The nanobody covers a patch of a DUF503 domain-containing protein from Calditerrivibrio nitroreducens, where the edge of a sheet runs beside a helix and nearby loops. This surface mixes hydrophobic side chains with polar and charged ones.

Target sequence: MLIGSLLLKMNIPAARTLKDKRSVINSLKAKLRNKFNVSVAEVGDKDFWQSAEIAIVVVGDESALIDSQLQEVIKFVENTRDAFIVDIQQEIF

Starting nanobody (VHH): EVQLQASGGGLVQAGGSLRLSCAASRSISGFLSQGWYRQAPGKQRELVASIKSSGGTFYPDSVKGRFAISRDNAENTVYLQMNSLKPEDTAVYYCNTLSASQGKFWGQGTQVTVSS

Predicted complex (target, then binder):
């Protein structure tokens, strides 16, 4: 059993309130859950309206497949116009 | 692997302008984004501008309207135009590029000093 983890630090350029950020982040989490077989949660910067940290986790049995899935997640998030990835940390263990 | 070299720093009076350059050793078009950060003595490094491969930009409120990031993919170079400079903008400025698979690659810093 292998676990792939992905921590994305993101900026939300159009957010002017925590409510604005919540709307963007909740929409992104729903899209990720619908498109990918992942667990996803906001895990940092919850008190900032222009910043968020999102964790994504997948389980598998081949590291190359997990890496491919995480790269597709990153590509999907990068194509979102509502959020801007500023840092990526990933591990497979 | 990519090497980045930041340049264009210097001493400028408050209200003045500087343009920083960040030359990459190879194509940056395959990376997710490029950014400029700054670090003043005794403080943490902070983001001041970033640009997506698709062209979208982000600025924190402290520099929004004064700083502009741009990119020339043909020259593998990222720029930071800094206008209306203030003494609190004094810092070492660093550029980076973000790889989806390998994280951030950092350049060496360039000193910007804004006198009052």
């Amino acid at each position: 059993m292998l676990i792939g983890s992905l921590l994305l630090k993101m900026n939300i350029p159009a957010a002017r309130t925590l409510k604005d950020k919540r709307s963007v982040i909740n929409s992104l989490k729903a899209k990720l859950r619908n498109k990918f077989n992942v667990s996803v949660a906001e895990v940092g910067d919850k008190d900032f309206w222009q910043s968020a940290e999102i964790a994504i986790v997948v389980v598998g049995d081949e590291s190359a497949l997990i890496d491919s899935q995480l790269q597709e997640v990153i590509k999907f998030v990068e194509n979102t116009r509502d959020a801007f990835i500023v840092d990526i940390q990933q591990e497979i263990f | 692997e990519v090497q980045l070299q930041a340049s264009g720093g210097g001493l400028v009076q408050a209200g003045g302008s500087l343009r920083l350059s960040c030359a990459a050793s190879r194509s940056i078009s395959g990376f997710l984004s490029q950014g400029w950060y700054r670090q003043a003595p005794g403080k943490q490094r902070e983001l001041v501008a970033s640009i997506k491969s698709s062209g979208g930009t982000f600025y924190p409120d402290s520099v929004k309207g004064r700083f502009a990031i741009s990119r020339d993919n043909a020259e593998n170079t990222v720029y930071l135009q800094m206008n209306s400079l203030k003494p609190e903008d004094t810092a070492v400025y660093y550029c980076n590029t973000l790889s989806a698979s390998q994280g951030k690659f950092w350049g060496q810093g360039t000193q910007v000093t804004v006198s009052s």

Residues are numbered sequentially along each chain, without an antibody numbering scheme. Every structure and binding outcome here is computed, and none is measured.

At the start, the nanobody's CDR1 loop touches the target's helix at Glu78, CDR2 lies around the target's Phe84, and CDR3 follows the strand from Ile85 to Gln90. Each variant is made from the best design so far and compared with it. Mutations are always in the binder.

## Variant 1: CDR3

What does Ala100→Ser do to predicted binding?

Prediction: It is essentially unchanged. Serine keeps alanine's packing on the target's Ile74 and adds a hydrogen bond to Gln71, which may only repay the cost of taking its hydroxyl out of water. The starting design stays.

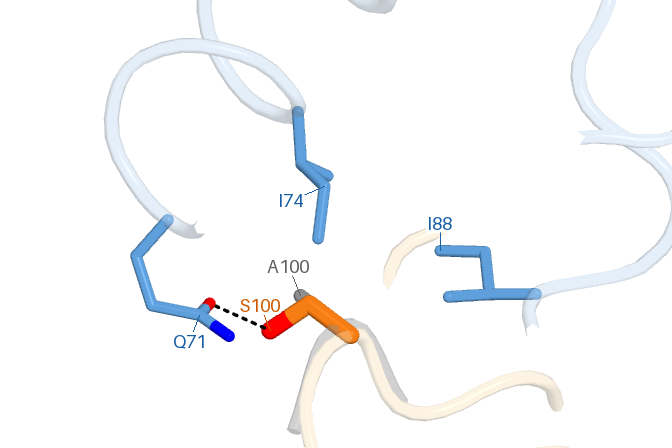
Ala100→Ser near Gln71, Ile74 and Ile88, with the old side chain gray, the new one orange and target residues blue. Each close-up shows one of several predicted models, with close polar atoms joined by dashes; only those that persist from model to model count as bonds in the text.

## Variant 2: CDR2 and CDR3

How does Ser50→Ile/Leu98→Phe fare?

Prediction: It comes out far behind, with no reliable pose, and is dropped. The binder's Ser50 only grazes the target's Phe84 and Val86, while Leu98 rests against the strand from Ile85 to Ile88. Both replacements are larger, so crowding is plausible, but their effects cannot be separated.

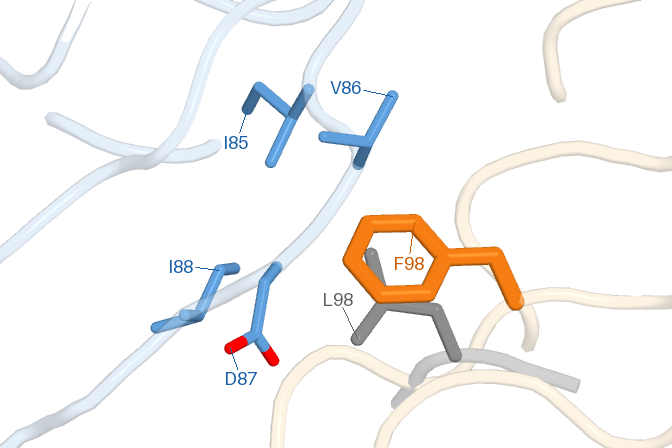
Leu98→Phe beside the target's Ile85, Val86, Asp87 and Ile88.

## Variant 3: CDR2 and CDR3

What follows from Lys52→Asn/Lys104→Asn?

Prediction: Predicted affinity stays about level, so neither mutation is kept. Asn52 still packs on the target's Phe84 but lacks lysine's hydrogen bonds to the backbone of Glu78, Thr80 and Ala83. Asn104 replaces a salt bridge to the target's Asp87 with a hydrogen bond. The binder's Ser53 gains a hydrogen bond to Glu78, perhaps offsetting the losses.

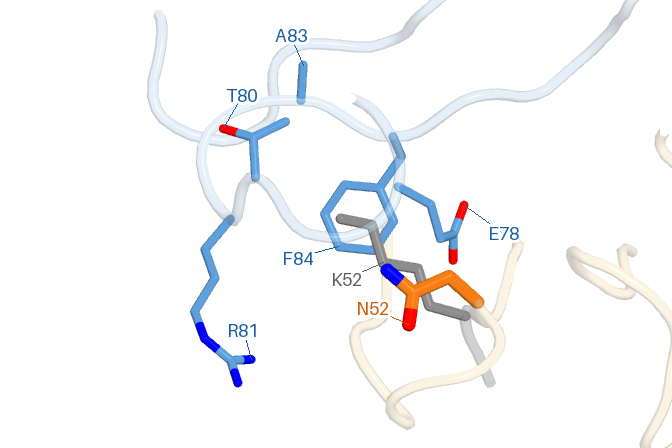
Lys52→Asn among the target's Glu78, Thr80, Arg81, Ala83 and Phe84.

## Variant 4: CDR1 and CDR3

Where does Ser33→Gly/Leu98→Phe leave the design?

Prediction: It is a poorer predicted binder and is set aside. The original Ser33 hardly reaches the target's Ile85, and Leu98 lies along the same strand. Glycine could loosen CDR1 and the ring could fit badly, but the modelled pose is too uncertain to tell.

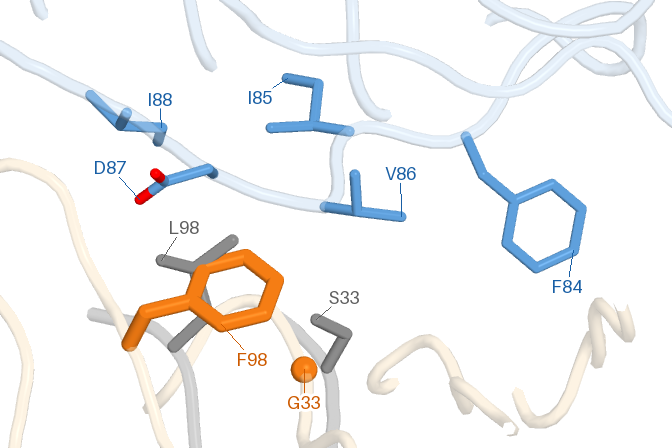
Ser33→Gly/Leu98→Phe along the target's strand from Phe84 to Ile88.

## Variant 5: CDR3

How does the prediction respond to Leu98→Glu/Ala100→Leu?

Prediction: Predicted binding is sharply reduced, no dependable pose emerges, and the pair is discarded. Glutamate would bring a negative charge to leucine's place beside the target's Ile85, Ile88 and acidic Asp87. Leucine may also be too large where alanine meets Ile74. Either could be responsible.

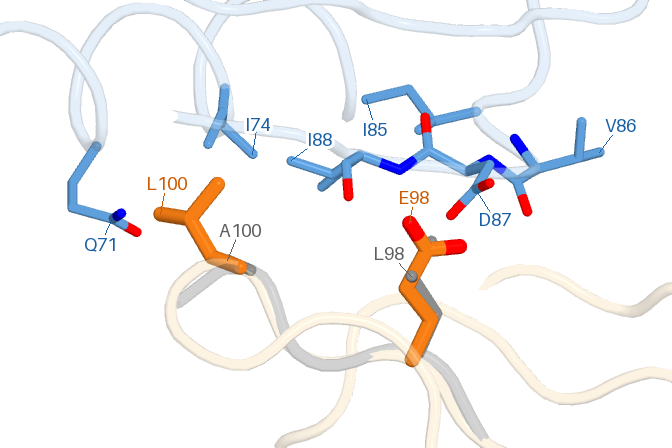
Leu98→Glu/Ala100→Leu laid onto the earlier design's pose, near the target's Gln71, Ile74 and Ile85 to Ile88.

## Variant 6: CDR2

What is the effect of Phe58→Asn?

Prediction: Predicted binding is about the same, and the starting design remains. Phenylalanine packs on the target's Asn11, Pro13 and Phe84. Asparagine hydrogen-bonds to Asn11 and still touches the other two, while the binder's Leu32 gains contact with Ile74. An aromatic ring seems dispensable here.

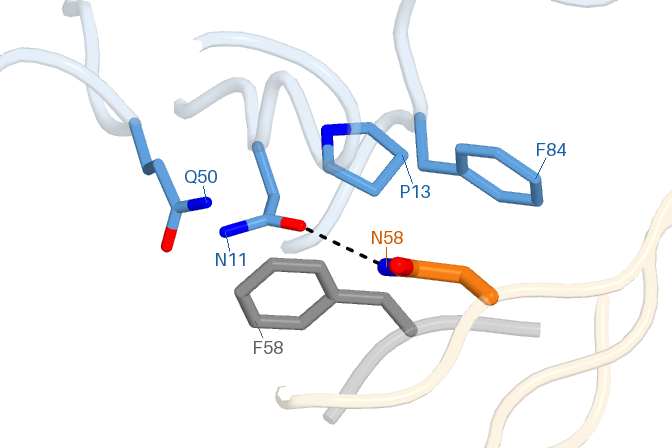
Phe58→Asn near the target's Asn11, Pro13, Gln50 and Phe84.

## Variant 7: CDR2

And what about Phe58→Gln?

Prediction: This is a better predicted binder and becomes the best design so far. Glutamine also hydrogen-bonds to the target's Asn11 and packs on Pro13 and Phe84. The binder's Leu32 again reaches Ile74, while Leu98 loses contact with Asp87. Since asparagine has the same partners, the advantage may come from glutamine's extra methylene placing the amide more comfortably.

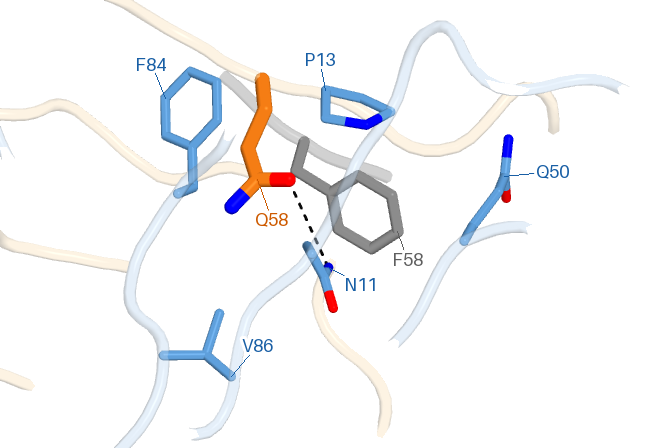
Phe58→Gln near the target's Asn11, Pro13, Gln50, Phe84 and Val86.

## Variant 8: CDR2 and CDR3

What happens with Ser50→Lys/Ser101→Pro?

Prediction: Predicted affinity is much lower, with no trustworthy pose, so both serines stay. Ser50 only brushes the target's Phe84, and Ser101 its Gln90. Lysine might force a long, charged chain against a hydrophobic surface, and proline might distort CDR3, but neither is tested alone.

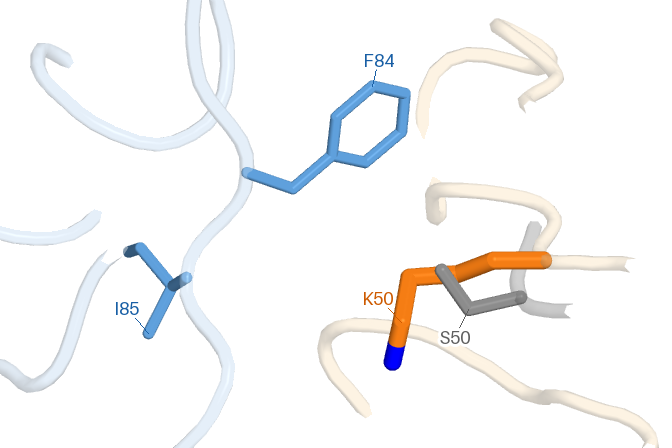
Ser50→Lys beside the target's Phe84 and Ile85.

## Variant 9: CDR3

How does Leu98→Phe do by itself?

Prediction: It comes out behind and is not kept. Leucine packs on the target's Ile85 and Ile88. The ring also touches Val86 and Asp87, but the binder's Lys104 loses its packing on Asp87. Wider contact need not mean a better fit, and this mutation may have contributed to the setbacks in variants 2 and 4.

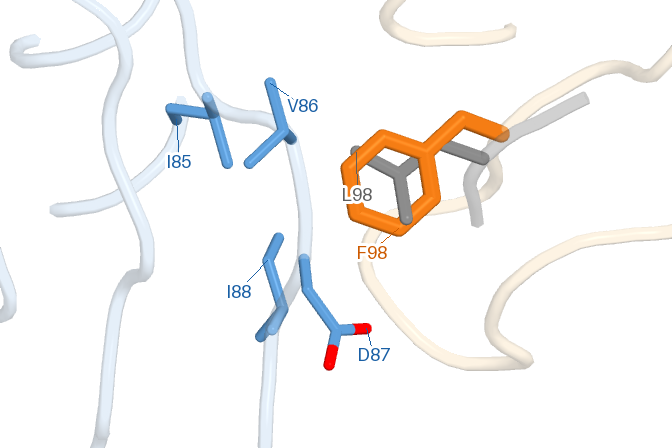
Leu98→Phe against the target's Ile85, Val86, Asp87 and Ile88.

## Variant 10: CDR2 and CDR3

What does Gly56→Glu/Ala100→Ser bring?

Prediction: Predicted binding is improved, and both mutations are carried forward. Where glycine scarcely meets the target's Phe84, glutamate packs on it and hydrogen-bonds to the backbone of Asp82, despite that residue's like charge. Ser100 again bonds to Gln71 and packs on Ile74. Its neutral showing in variant 1 points toward Glu56, though that is never tested alone.

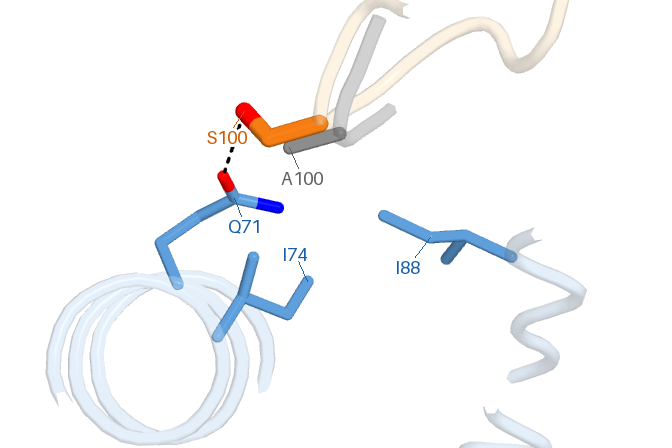
Ala100→Ser beside the target's Gln71, Ile74 and Ile88.

## Variant 11: CDR1

How does Leu32→Lys compare?

Prediction: It is a far poorer predicted binder, without a convincing pose, and Leu32 stays. Leucine packs on Ile74 and Glu78 of the target's helix. Lysine could in principle pair with Glu78, but the result suggests that hydrophobic packing matters more here.

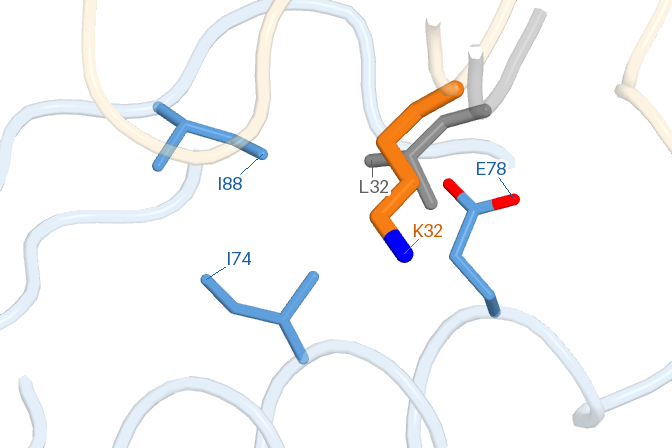
Leu32→Lys near the target's Ile74, Glu78 and Ile88.

## Variant 12: CDR2 and CDR3

What comes of Glu56→Thr/Lys104→Ser?

Prediction: The pair falls far behind and is dropped. Thr56 makes no lasting contact, giving up glutamate's hold on the target's Asp82 and Phe84. Ser104 trades the Asp87 salt bridge for hydrogen bonds to Val86 and Asp87. The binder's Tyr37 and Leu98 gain packing, but its Leu32, Lys52 and Gln58 lose contacts with Ile74, Ala83 and Asn11 respectively, suggesting that the whole nanobody shifts.

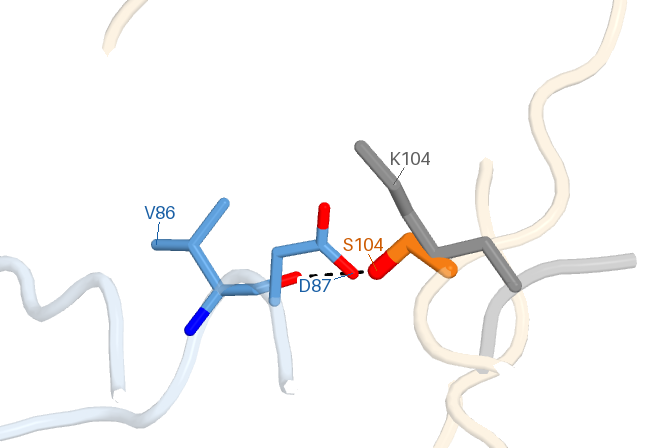
Lys104→Ser beside the target's Val86 and Asp87.

## Variant 13: CDR3

Which way, if any, does Lys104→Leu move the prediction?

Prediction: Predicted affinity is higher, making this the best design so far. Leucine keeps the packing on the target's Asp87 and gives up the salt bridge. Exposed salt bridges often contribute little, and a less flexible side chain may cost less to hold in place, but the contacts alone do not explain the gain.

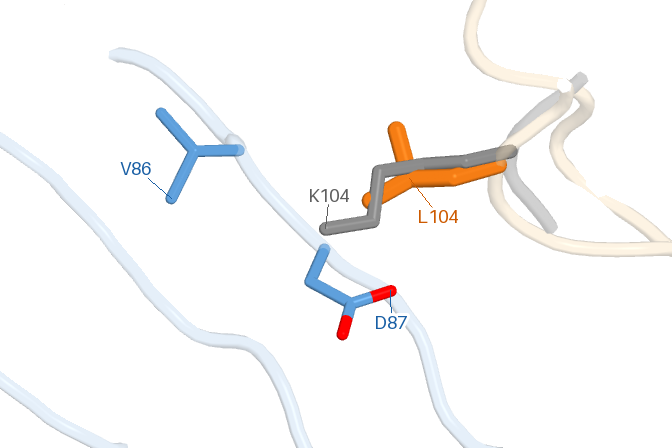
Lys104→Leu beside the target's Val86 and Asp87.

## Variant 14: CDR1

What does Ser33→Met change?

Prediction: Predicted binding is reduced, so serine stays. It sits just within reach of the target's Glu78 and Ile85, whereas methionine packs on Val86. A long, nonpolar side chain may be a poor match for the nearby carboxylate and strand backbone.

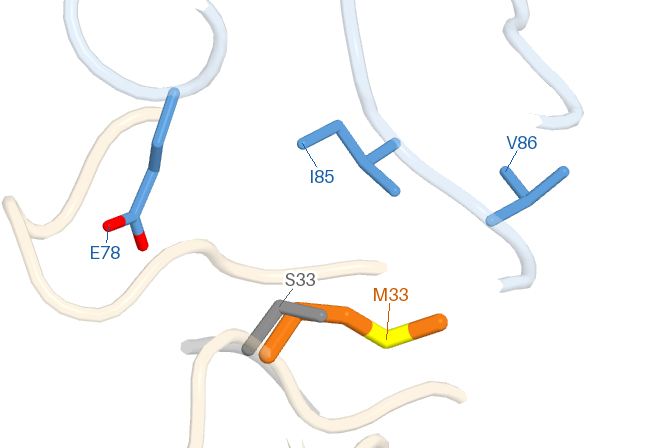
Ser33→Met near the target's Glu78, Ile85 and Val86.

## Variant 15: CDR1 and CDR2

How does Ser33→Asn/Thr57→Tyr perform?

Prediction: It comes out ahead, and both mutations are kept. Asparagine turns serine's glancing contacts into hydrogen bonds with the target's Glu78 and the backbone of Ile85, linking helix and strand. Tyr57, like threonine, only skims Phe84. The binder's Leu98 regains Asp87, and the backbone of Ser100 bonds to Gln90. Asn33 looks the likelier contributor, but no variant isolates it.

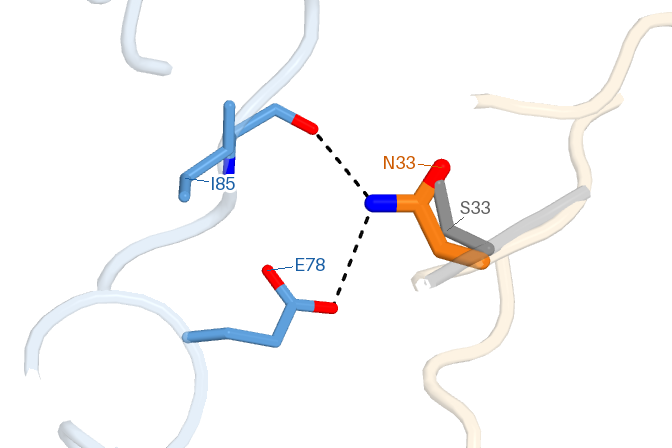
Ser33→Asn beside the target's Glu78 and Ile85.

## Variant 16: CDR2

What is the outcome of Lys52→His?

Prediction: Predicted affinity drops steeply, the pose becomes unreliable, and Lys52 is retained. Lysine packs on the target's Glu78 and Phe84 and hydrogen-bonds to the backbone of Glu78, Thr80 and Ala83. Histidine probably cannot reach those carbonyls. Since the smaller asparagine is tolerated in variant 3, in a different background, an awkward fit of the ring may also matter.

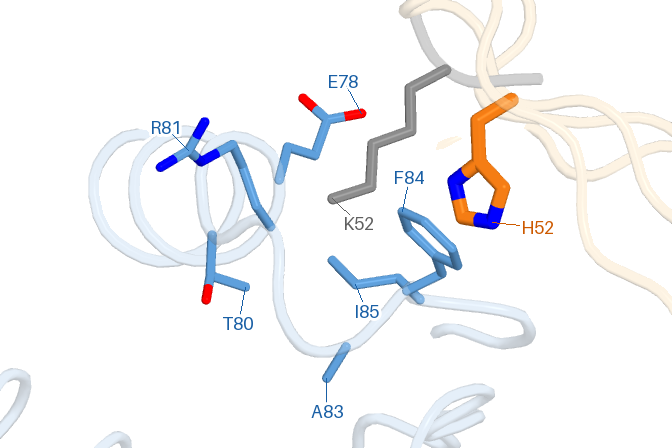
Lys52→His among the target's Glu78, Thr80, Arg81, Ala83, Phe84 and Ile85.

## Variant 17: CDR3

Where does Ser100→Ala/Leu104→Ser land?

Prediction: It is a poorer predicted binder and is not adopted. Ala100 keeps its contacts with the target's Ile74 and Gln90 but loses the hydrogen bonds to Gln71. Ser104 makes only faint contact with Val86 and Asp87. The binder's Gln58 also lets go of Asn11, and Leu98 of Asp87. The loss cannot be assigned to one mutation.

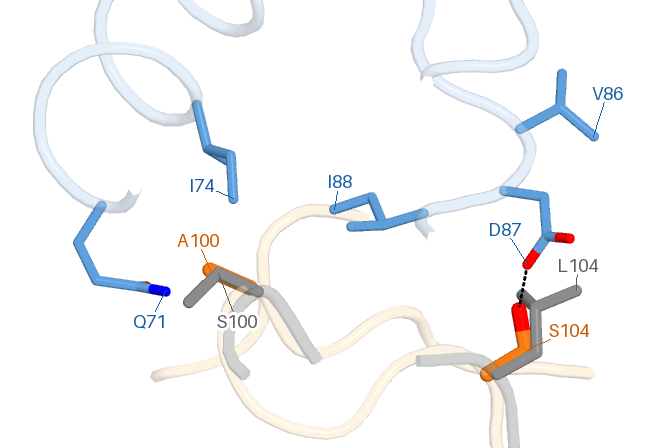
Ser100→Ala/Leu104→Ser near the target's Gln71, Ile74, Val86, Asp87 and Ile88.

## Variant 18: CDR3

What does the prediction make of Ser101→Ala?

Prediction: Predicted binding is effectively unchanged, and serine stays. Both residues lie at the fringe of the target's Gln71 and Gln90, so the hydroxyl seems to add little. The binder's Leu98 loses its Asp87 contact at no evident cost.

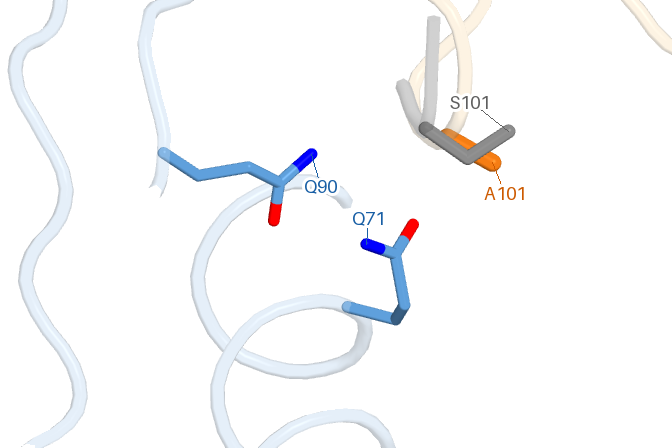
Ser101→Ala near the target's Gln71 and Gln90.

## The resulting design

The overall best is variant 15, which differs from the start by Ser33→Asn/Gly56→Glu/Thr57→Tyr/Phe58→Gln/Ala100→Ser/Lys104→Leu. It is a far better predicted binder, with a confidently modelled interface.

Final nanobody: EVQLQASGGGLVQAGGSLRLSCAASRSISGFLNQGWYRQAPGKQRELVASIKSSGEYQYPDSVKGRFAISRDNAENTVYLQMNSLKPEDTAVYYCNTLSSSQGLFWGQGTQVTVSS

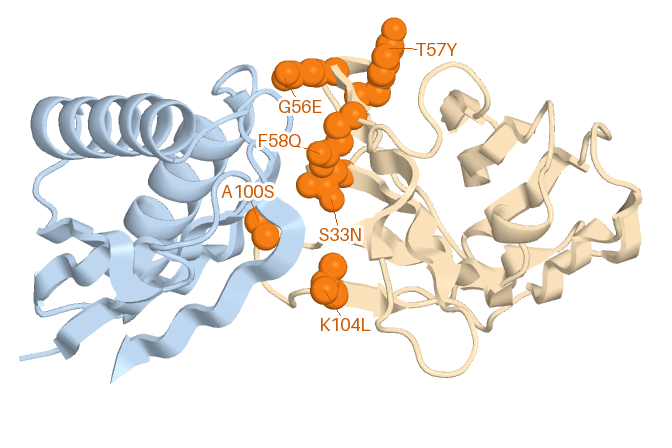
The whole final complex, with the target pale blue, the binder pale orange and side chains that differ from the start as orange spheres.

The predictions favor leucine at binder position 32, against the target's Ile74 and Glu78, and at 98, against Ile85 and Ile88. At 104, leucine beats a salt-bridging lysine beside Asp87.

Around this packing, they favor polar side chains of suitable reach: Lys52 for the target's backbone at Glu78, Thr80 and Ala83, and Gln58 for Asn11, Pro13 and Phe84. Asn33 bridging Glu78 and Ile85, Glu56 against Asp82 and Phe84, and Ser100 at Gln71 also belong to the favored set, though each arrives with a second mutation.

The predictions argue against lysine at binder position 32, methionine at 33, histidine at 52 and phenylalanine at 98. Larger residues at 50, glycine at 33, threonine at 56, glutamate at 98, leucine at 100, proline at 101 and serine at 104 appear only in pairs that fall behind, so they call for caution.